# Nanobody variants against an Aeromonas RelE/ParE toxin

The target is a type II toxin-antitoxin system RelE/ParE family toxin from Aeromonas.

Target sequence: MSNLKIETANNQVVKCLRDLPEWVGQQFMVELESIASGHQPSMEIEHLTSVGKGVIELKINGRPAYRCVYTTKIEGKIVILHAFKKTKNGPDVHNCDVAKQRLKNL

Starting nanobody, numbered sequentially along the chain: QVQLQESGGGLVQAGGSLRLSCAASERGSNILLMGWFRQGPGKEREFAAAIITVSGITYYADSVKGRFTISRDNDKNTVYLQMNSLKPDDTAVYYCAAADSFVSSRVPQESEYDYWGQGTQVTVSS

Predicted structure:
Amino acid sequence: MSNLKIETANNQVVKCLRDLPEWVGQQFMVELESIASGHQPSMEIEHLTSVGKGVIELKINGRPAYRCVYTTKIEGKIVILHAFKKTKNGPDVHNCDVAKQRLKNL
Amino acid sequence: QVQLQESGGGLVQAGGSLRLSCAASERGSNILLMGWFRQGPGKEREFAAAIITVSGITYYADSVKGRFTISRDNDKNTVYLQMNSLKPDDTAVYYCAAADSFVSSRVPQESEYDYWGQGTQVTVSS
């Protein structure tokens, strides 16, 4: 089984992950490690086609809810593009734009 | 360039404790993996402990489990290695290592680390 490397798009993503509650960051990273090992996501996901092909959002639902956006577009890697606390219902144009810009800079 | 600075090494009696620190330069804000390797007299360098900086997930070599604890500073690119119940066999140069990426689901291998410190000597007398 081939394990993918996990990295972030830039240092702002590292800050985004560290700004989440510790348990949230841990859950996202455990999930990404499982996906990197070849398992299907166990969390609820969304394909963010508006951001780009192969861009996936992991969801931790609740009050508050949290999101982590990644891509497997680069061979051999999971690249984390964004992580954030959901502050409103419905489409999150700002956070999608952040992820899209980081994807383009890859 | 990421620069790693170890500190905290020294001479200690068997059964004693030491805490090593490793600080990464400000340019190391992308670091996802930090860890410690050690090289004893006449031995190859071996893995001791590692931590995923954003999640706190840790890995330990069997030889140090239960005695060593790796931890991180939540606000800094700094990790610590608390070494308790030290034995003469723990005598080694301890190297801090770091990486911007990692391969999960197993103990991180030496080849996965991109940056290395200069090492700090730990000597455990009997």

Every structure and outcome described here is a computed prediction, and none rests on a binding measurement.

## 1. p.Phe102Tyr and p.Ser104Ala

These two CDR3 mutations give a variant that outperforms the starting nanobody in silico. Like phenylalanine, Tyr102 makes a backbone hydrogen bond with target strand residue Ile6 and packs against Ile6, Met29 and Glu33. Its hydroxyl adds a hydrogen bond to Glu33. Ala104 still touches Glu33 but gives up serine's hydrogen bonds to target Asn3 and the Glu33 backbone, while binder Leu32 gains contact with Ile6. The hydroxyl may help, although neither mutation is tested alone. Both are carried forward, and this variant becomes the reference.

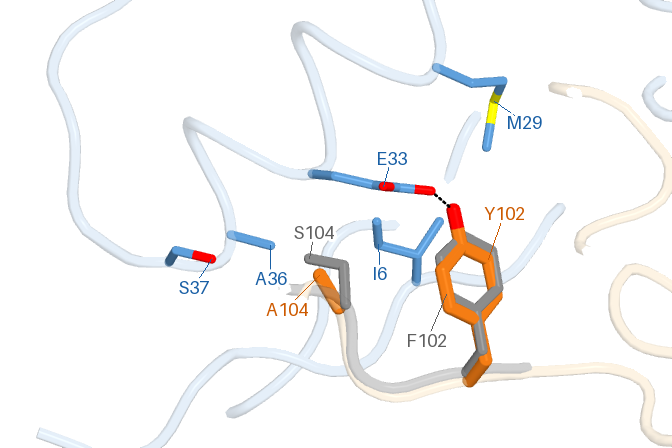
p.Phe102Tyr and p.Ser104Ala near target Ile6, Met29 and Glu33, with old side chains gray, new ones orange and target residues blue. Here and below, any dashes link polar atoms that lie close in one sampled model; the discussion ignores those that don't recur across predictions.

## 2. p.Asp100Ser and p.Ser101Leu

With p.Asp100Ser and p.Ser101Leu in CDR3, the variant ranks worse than the reference. Position 100 only grazes target Ile6 and Glu7 with either side chain. Leu101 keeps serine's contact with Glu7 and also reaches target Lys5. A hydrophobic group may be a poor partner for these charged residues, but the contacts give no clear cause. Neither mutation is kept.

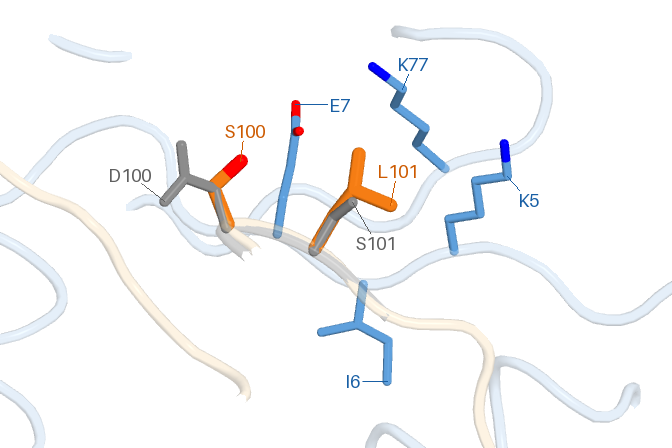
p.Asp100Ser and p.Ser101Leu with target Lys5, Ile6, Glu7 and Lys77.

## 3. p.Pro108His and p.Glu110Pro

The CDR3 pair p.Pro108His and p.Glu110Pro is predicted to strengthen binding greatly. Neither position contacts the target steadily, before or after. Elsewhere, binder Val54 and Ser55 gain packing against target Val14, Arg18 and Gln26, while binder Asn30 loses packing on Asn11 and Ser105 loses its hydrogen bond to Ser37. Proline restricts the backbone, so moving it may reshape the loop and reseat the nanobody, though the contacts do not establish this. Both mutations enter the new reference.

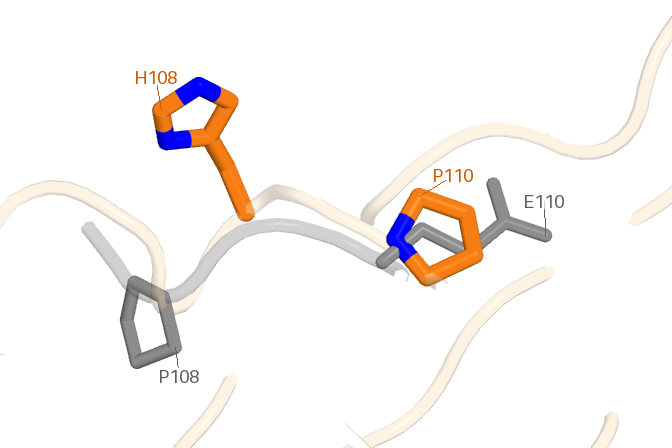
p.Pro108His and p.Glu110Pro, with the old binder superposed on the new pose and no target residue near enough to draw.

## 4. p.Tyr102Arg and p.Ala104Ile

Combining p.Tyr102Arg with p.Ala104Ile makes a variant that underperforms by a wide margin in silico. The model cannot place it confidently, so its contacts are unknown. In the reference, Tyr102 lies against target Ile6 and Met29, a hydrophobic surface that probably suits a charged arginine poorly. Isoleucine may also crowd the spot where Ala104 meets target Glu33. The reference stands.

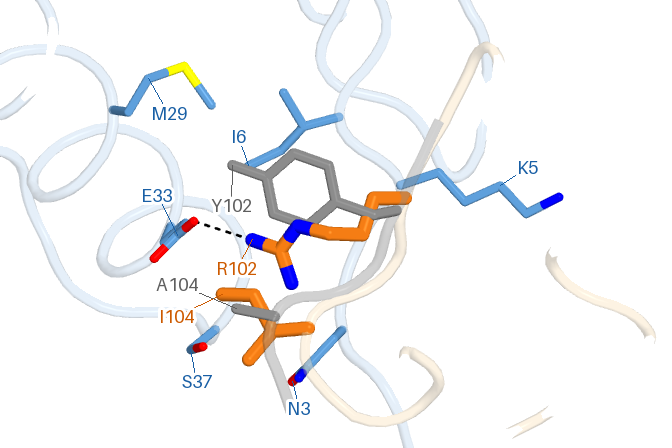
p.Tyr102Arg and p.Ala104Ile with target Asn3, Ile6, Met29 and Glu33.

## 5. p.Tyr102Phe and p.His108Pro

Restoring two starting residues, through p.Tyr102Phe and p.His108Pro, is predicted to weaken binding sharply. Phe102 keeps the packing and backbone bond but cannot hydrogen-bond to target Glu33, and position 108 still has no stable target contact. Binder Glu112 loses its salt bridge to target Lys5, while binder Ala104 and Ser105 gain hydrogen bonds to Asn3 and Ser37, respectively. The missing hydroxyl, an altered loop or both could be responsible. The reversions are dropped.

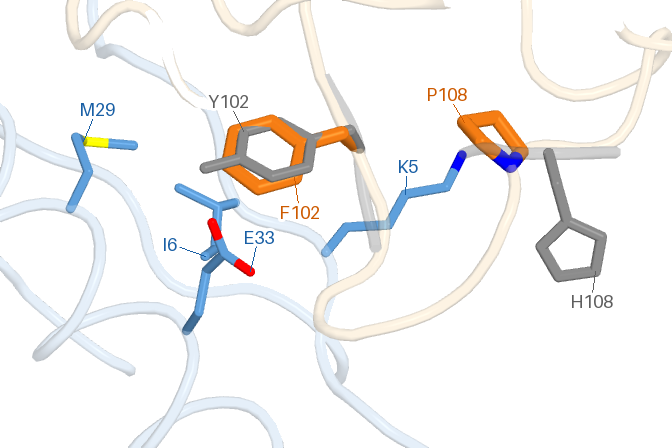
p.Tyr102Phe and p.His108Pro with target Lys5, Ile6, Met29 and Glu33.

## 6. p.Tyr59Asn and p.Val103Pro

A variant carrying p.Tyr59Asn in CDR2 and p.Val103Pro in CDR3 ranks worse. The shorter Asn59 loses tyrosine's hydrogen bond to target Glu33. Val103 packs against target Asn3 and Lys5, whereas proline merely brushes Lys5. Proline may also constrain the backbone next to the bond between binder Tyr102 and target Ile6. The reference is unchanged.

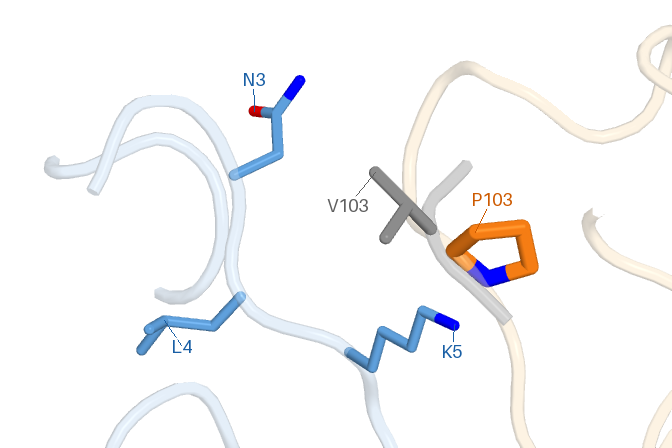
p.Val103Pro with target Asn3, Leu4 and Lys5.

## 7. p.Leu32Phe and p.Ser105Ala

Together, p.Leu32Phe in CDR1 and p.Ser105Ala in CDR3 rank far worse than the reference. Leu32 rests on target Ile6, Glu7 and Thr8, and the larger ring extends to Leu17, Met29 and Ile80 as well. Position 105 makes only glancing contact with target Asn3 in either form. The wider reach may reflect crowding between strand and helix, although the serine's loss could also matter. Both mutations are set aside.

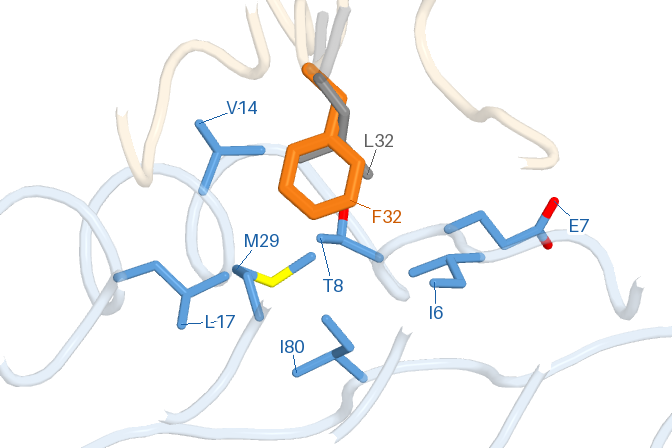
p.Leu32Phe with target Ile6, Glu7, Thr8, Leu17, Met29 and Ile80.

## 8. p.Ser29His and p.Ile57Ala

The mutations p.Ser29His in CDR1 and p.Ile57Ala in CDR2 leave the ranking about level. His29 packs against target Asn11 in place of serine's hydrogen bond. Ala57 loses isoleucine's packing on target helix residues Gln26 and Val30, and the bond from binder Tyr59 to Glu33 also disappears. These contacts appear dispensable, unless the two mutations offset each other. The reference is retained.

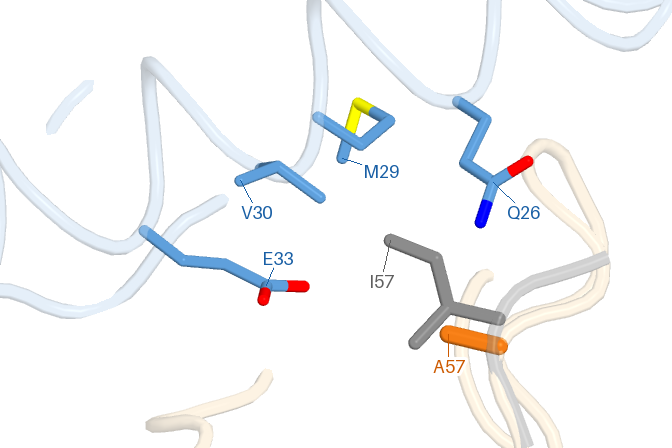
p.Ile57Ala with target Gln26, Met29, Val30 and Glu33.

## 9. p.Tyr102Arg and p.Ser105Ile

When p.Tyr102Arg accompanies p.Ser105Ile, predicted binding weakens greatly. No reliable pose emerges. Ser105 has only marginal contact with target Asn3 in the reference, whereas Tyr102 spans Ile6, Met29 and Glu33. Arg102 is shared with variant 4 and is the likelier cause, despite the apparent appeal of pairing it with the acidic Glu33. Neither mutation is adopted.

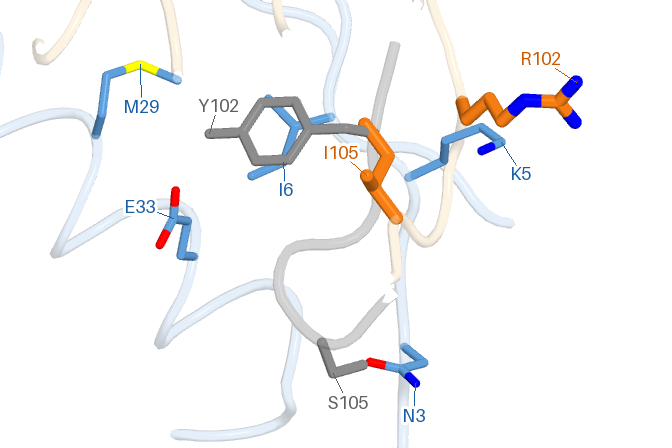
p.Tyr102Arg and p.Ser105Ile, with the variant superposed on the reference pose near target Asn3, Ile6, Met29 and Glu33.

## 10. p.Leu32Ile and p.Tyr102Leu

The variant with p.Leu32Ile and p.Tyr102Leu performs about as well as the reference in silico. Both side chains now pack only on target Ile6, and Leu102 preserves the backbone bond to it. Binder Val54, Tyr59 and Glu112 lose their respective contacts with Arg18, Glu33 and Lys5. New hydrogen bonds from binder Ser55 to Gln26 and Ser101 to Glu7 may compensate. Position 102 therefore seems able to manage without a ring or hydroxyl in this setting. The reference stays.

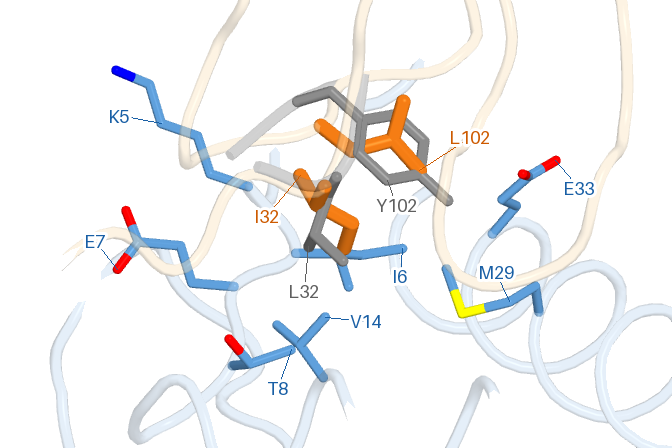
p.Leu32Ile and p.Tyr102Leu with target Ile6, Glu7, Thr8, Met29 and Glu33.

## 11. p.Ser29Ala and p.Tyr59Asn

Pairing p.Ser29Ala with p.Tyr59Asn has little effect on the ranking. Ala29 cannot make serine's hydrogen bond to target Asn11 and only skims Asn11 and Val14. Asn59 again loses the bond to target Glu33. Its tolerance here suggests that p.Val103Pro is the costlier mutation in variant 6. This pair is not carried forward.

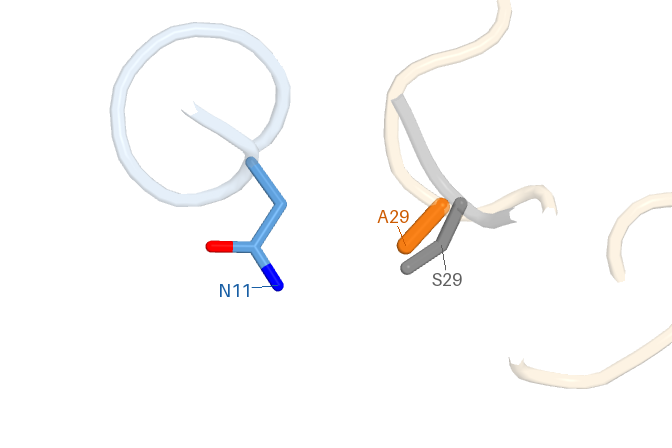
p.Ser29Ala beside target Asn11.

## 12. p.Ser101Leu and p.Tyr102Phe

The adjacent mutations p.Ser101Leu and p.Tyr102Phe underperform markedly in silico. Leu101 packs on target Lys5 and Glu7, as serine does in the current reference. Phe102 lacks the hydrogen bond to target Glu33, and the salt bridge from binder Glu112 to Lys5 is lost, both as in variant 5. Variant 10 tolerates these same losses, so they are unlikely to be the whole explanation. Leu101, also present in variant 2, may contribute. The reference holds.

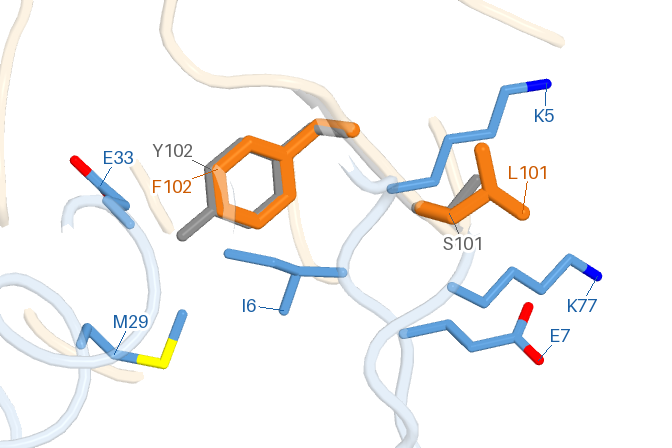
p.Ser101Leu and p.Tyr102Phe with target Lys5, Ile6, Glu7, Met29 and Glu33.

## 13. p.Ser29Arg and p.Tyr59Phe

Predicted binding is essentially unchanged by p.Ser29Arg and p.Tyr59Phe. Arg29 rests against target Asn11 without serine's hydrogen bond, and Phe59, lacking a hydroxyl, no longer engages target Glu33. With histidine, alanine and arginine all accommodated, binder position 29 appears permissive. The variant does not replace the reference.

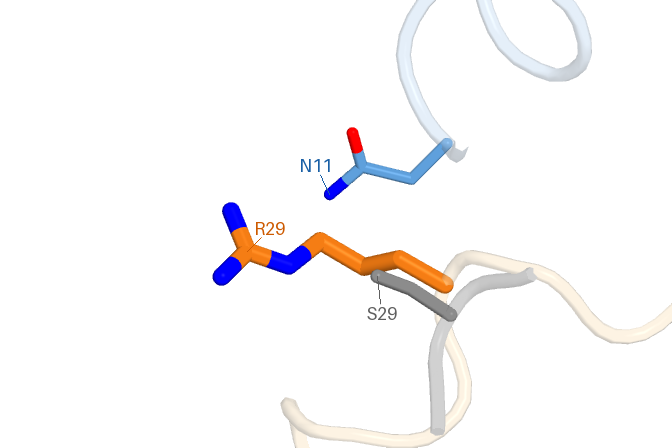
p.Ser29Arg beside target Asn11.

## 14. p.Leu32Pro and p.Ser55Asp

Introducing p.Leu32Pro in CDR1 and p.Ser55Asp in CDR2 makes the variant rank far worse. Pro32 gives up leucine's packing along the target strand, retaining just a faint contact with Ile6. Asp55 still packs on target Gln26 and Met29 and gains a backbone hydrogen bond to Gln26, but brings negative charge near Glu33. Binder Asn30 gains a bond to the Thr8 backbone, while binder Val54, Tyr59 and Arg72 lose contacts with Arg18, Glu33 and Glu22, respectively. Lost packing and charge repulsion are both plausible causes. Neither mutation is kept.

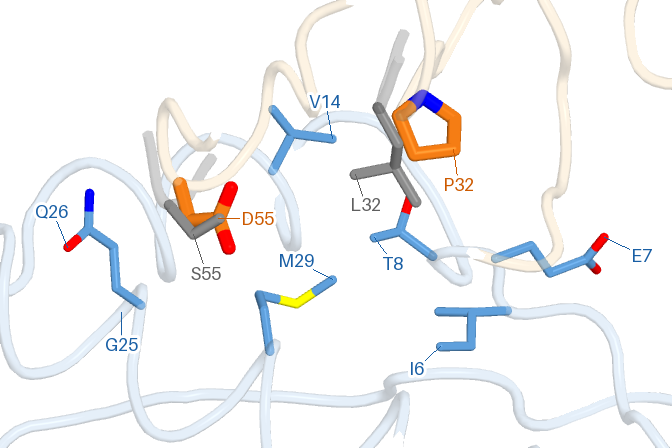
p.Leu32Pro and p.Ser55Asp with target Ile6, Glu7, Thr8, Gln26 and Met29.

## 15. p.Asn30Phe and p.Val54Thr

The combination of p.Asn30Phe in CDR1 and p.Val54Thr in CDR2 is predicted to weaken binding. Asn30 packs on target Asn10 and hydrogen-bonds to Thr8 and the Asn11 backbone, whereas phenylalanine only packs on Asn11. Thr54 keeps valine's contacts with target Val14 and Leu17 but loses Arg18 and Met29. Each mutation plausibly mismatches its surroundings, with a nonpolar ring at a polar site and a hydroxyl at a largely hydrophobic one. New hydrogen bonds from binder Ile31 and Thr53 to Arg18 apparently fail to compensate, and the reference remains.

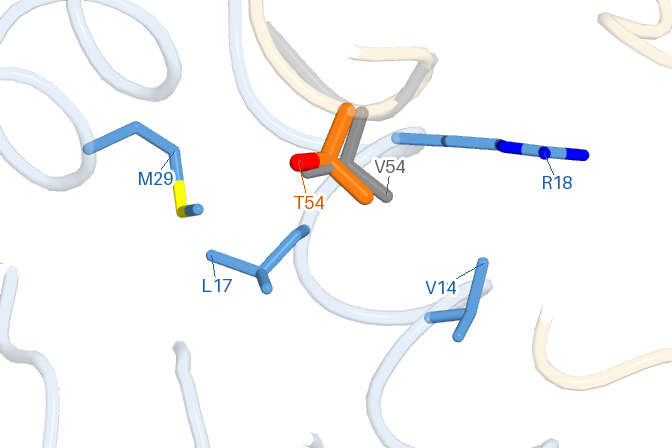
p.Val54Thr with target Val14, Leu17, Arg18 and Met29.

## 16. p.Ser55Asn and p.Glu112Asp

With p.Ser55Asn in CDR2 and p.Glu112Asp in CDR3, the nanobody underperforms in silico. Asn55 keeps serine's packing on target Gln26 and Met29, adds Gly25, and forms hydrogen bonds with Gly25 and Gln26. Asp112 retains the negative charge but loses the salt bridge to target Lys5, probably because it is shorter. That loss may matter here, although variant 10 absorbs it, and the larger residue at 55 may carry its own cost. The pair is discarded.

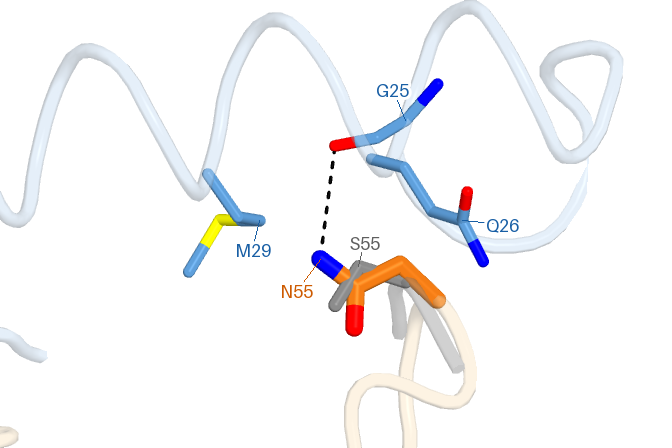
p.Ser55Asn with target Gly25, Gln26 and Met29.

## 17. p.Ile31Val and p.Leu32Pro

The CDR1 mutations p.Ile31Val and p.Leu32Pro rank far below the reference. Val31 loses isoleucine's slight contact with target Val14, and Pro32 no longer holds the target strand. Binder Asn30 loses its bond to the Asn11 backbone. As in variant 14, binder Val54 leaves Arg18 and the salt bridge from framework Arg72 to target Glu22 breaks. The repetition points to Pro32, which may distort CDR1 as well as remove packing. The reference is unaffected.

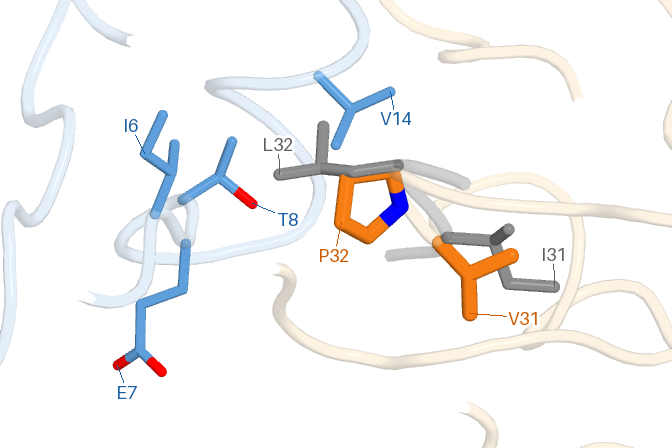
p.Ile31Val and p.Leu32Pro with target Ile6, Glu7, Thr8 and Val14.

## 18. p.Asn30His and p.Ser55Thr

Weaker binding is predicted for p.Asn30His together with p.Ser55Thr. His30 packs on target Asn10 and Asn11 but makes neither of asparagine's hydrogen bonds. Thr55 maintains the packing on target Gln26 and Met29 and adds a backbone bond to Gln26, while binder Ile57 and Tyr59 lose their contacts with Gln26 and Glu33. The missing bonds at position 30 echo variant 15, though the branched threonine could also contribute. Neither mutation is carried forward.

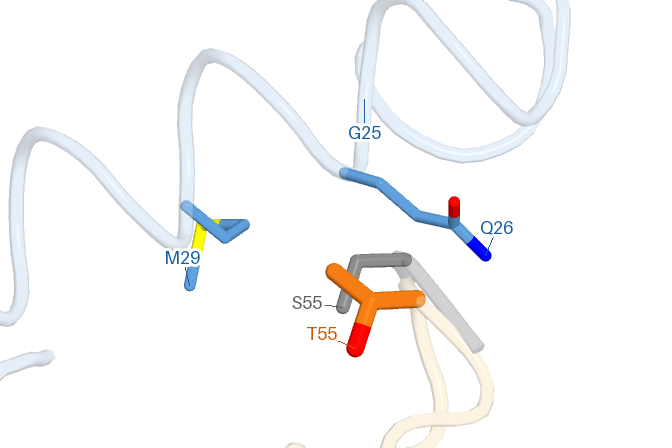
p.Ser55Thr with target Gly25, Gln26 and Met29.

## The final design and what the target favors

The best design is variant 3, which carries p.Phe102Tyr, p.Ser104Ala, p.Pro108His and p.Glu110Pro. It ranks far better than the starting nanobody, and its interface is predicted with confidence.

Final sequence: QVQLQESGGGLVQAGGSLRLSCAASERGSNILLMGWFRQGPGKEREFAAAIITVSGITYYADSVKGRFTISRDNDKNTVYLQMNSLKPDDTAVYYCAAADSYVASRVHQPSEYDYWGQGTQVTVSS

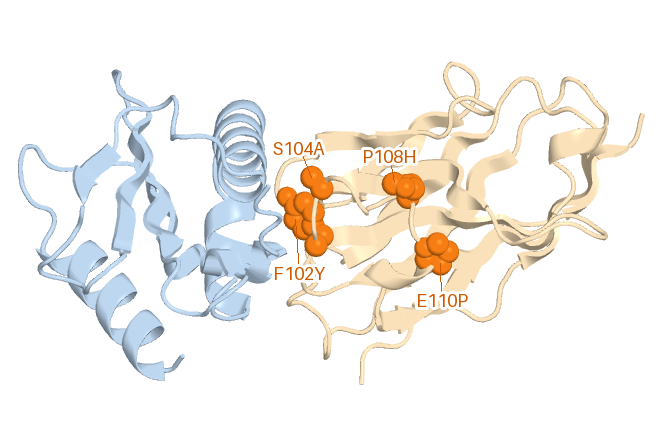
The whole final complex, with the target pale blue, the binder pale orange and side chains that differ from the start as orange spheres.

The predictions favor hydrophobic side chains against the target's Ile6 strand and neighboring helix surface. Binder position 102 bonds to the Ile6 backbone and is well served by tyrosine, which also reaches Met29 and Glu33. Leucine suits position 32, and the pair Ile32 and Leu102 is tolerated. Binder Val54 covers target Val14, Leu17, Arg18 and Met29, while Val103 lies on Asn3 and Lys5.

Around this core, the models favor hydrogen-bonding asparagine at binder position 30, small serines at 55 and 101, and alanine at 104. The final design also pairs binder Glu112 with target Lys5, Arg72 with Glu22 and Asn77 with Arg18. His108 and Pro110 are worth keeping together despite having no steady target contact, whereas positions 29, 57 and 59 appear tolerant of change.

Because every variant carries paired mutations, the individual warnings are inferences. The predictions argue most clearly against arginine at binder position 102 and proline at 32. They also disfavor phenylalanine at 32 or 102, leucine at 101, proline at 103, rings at 30 and added negative charge near target Glu33.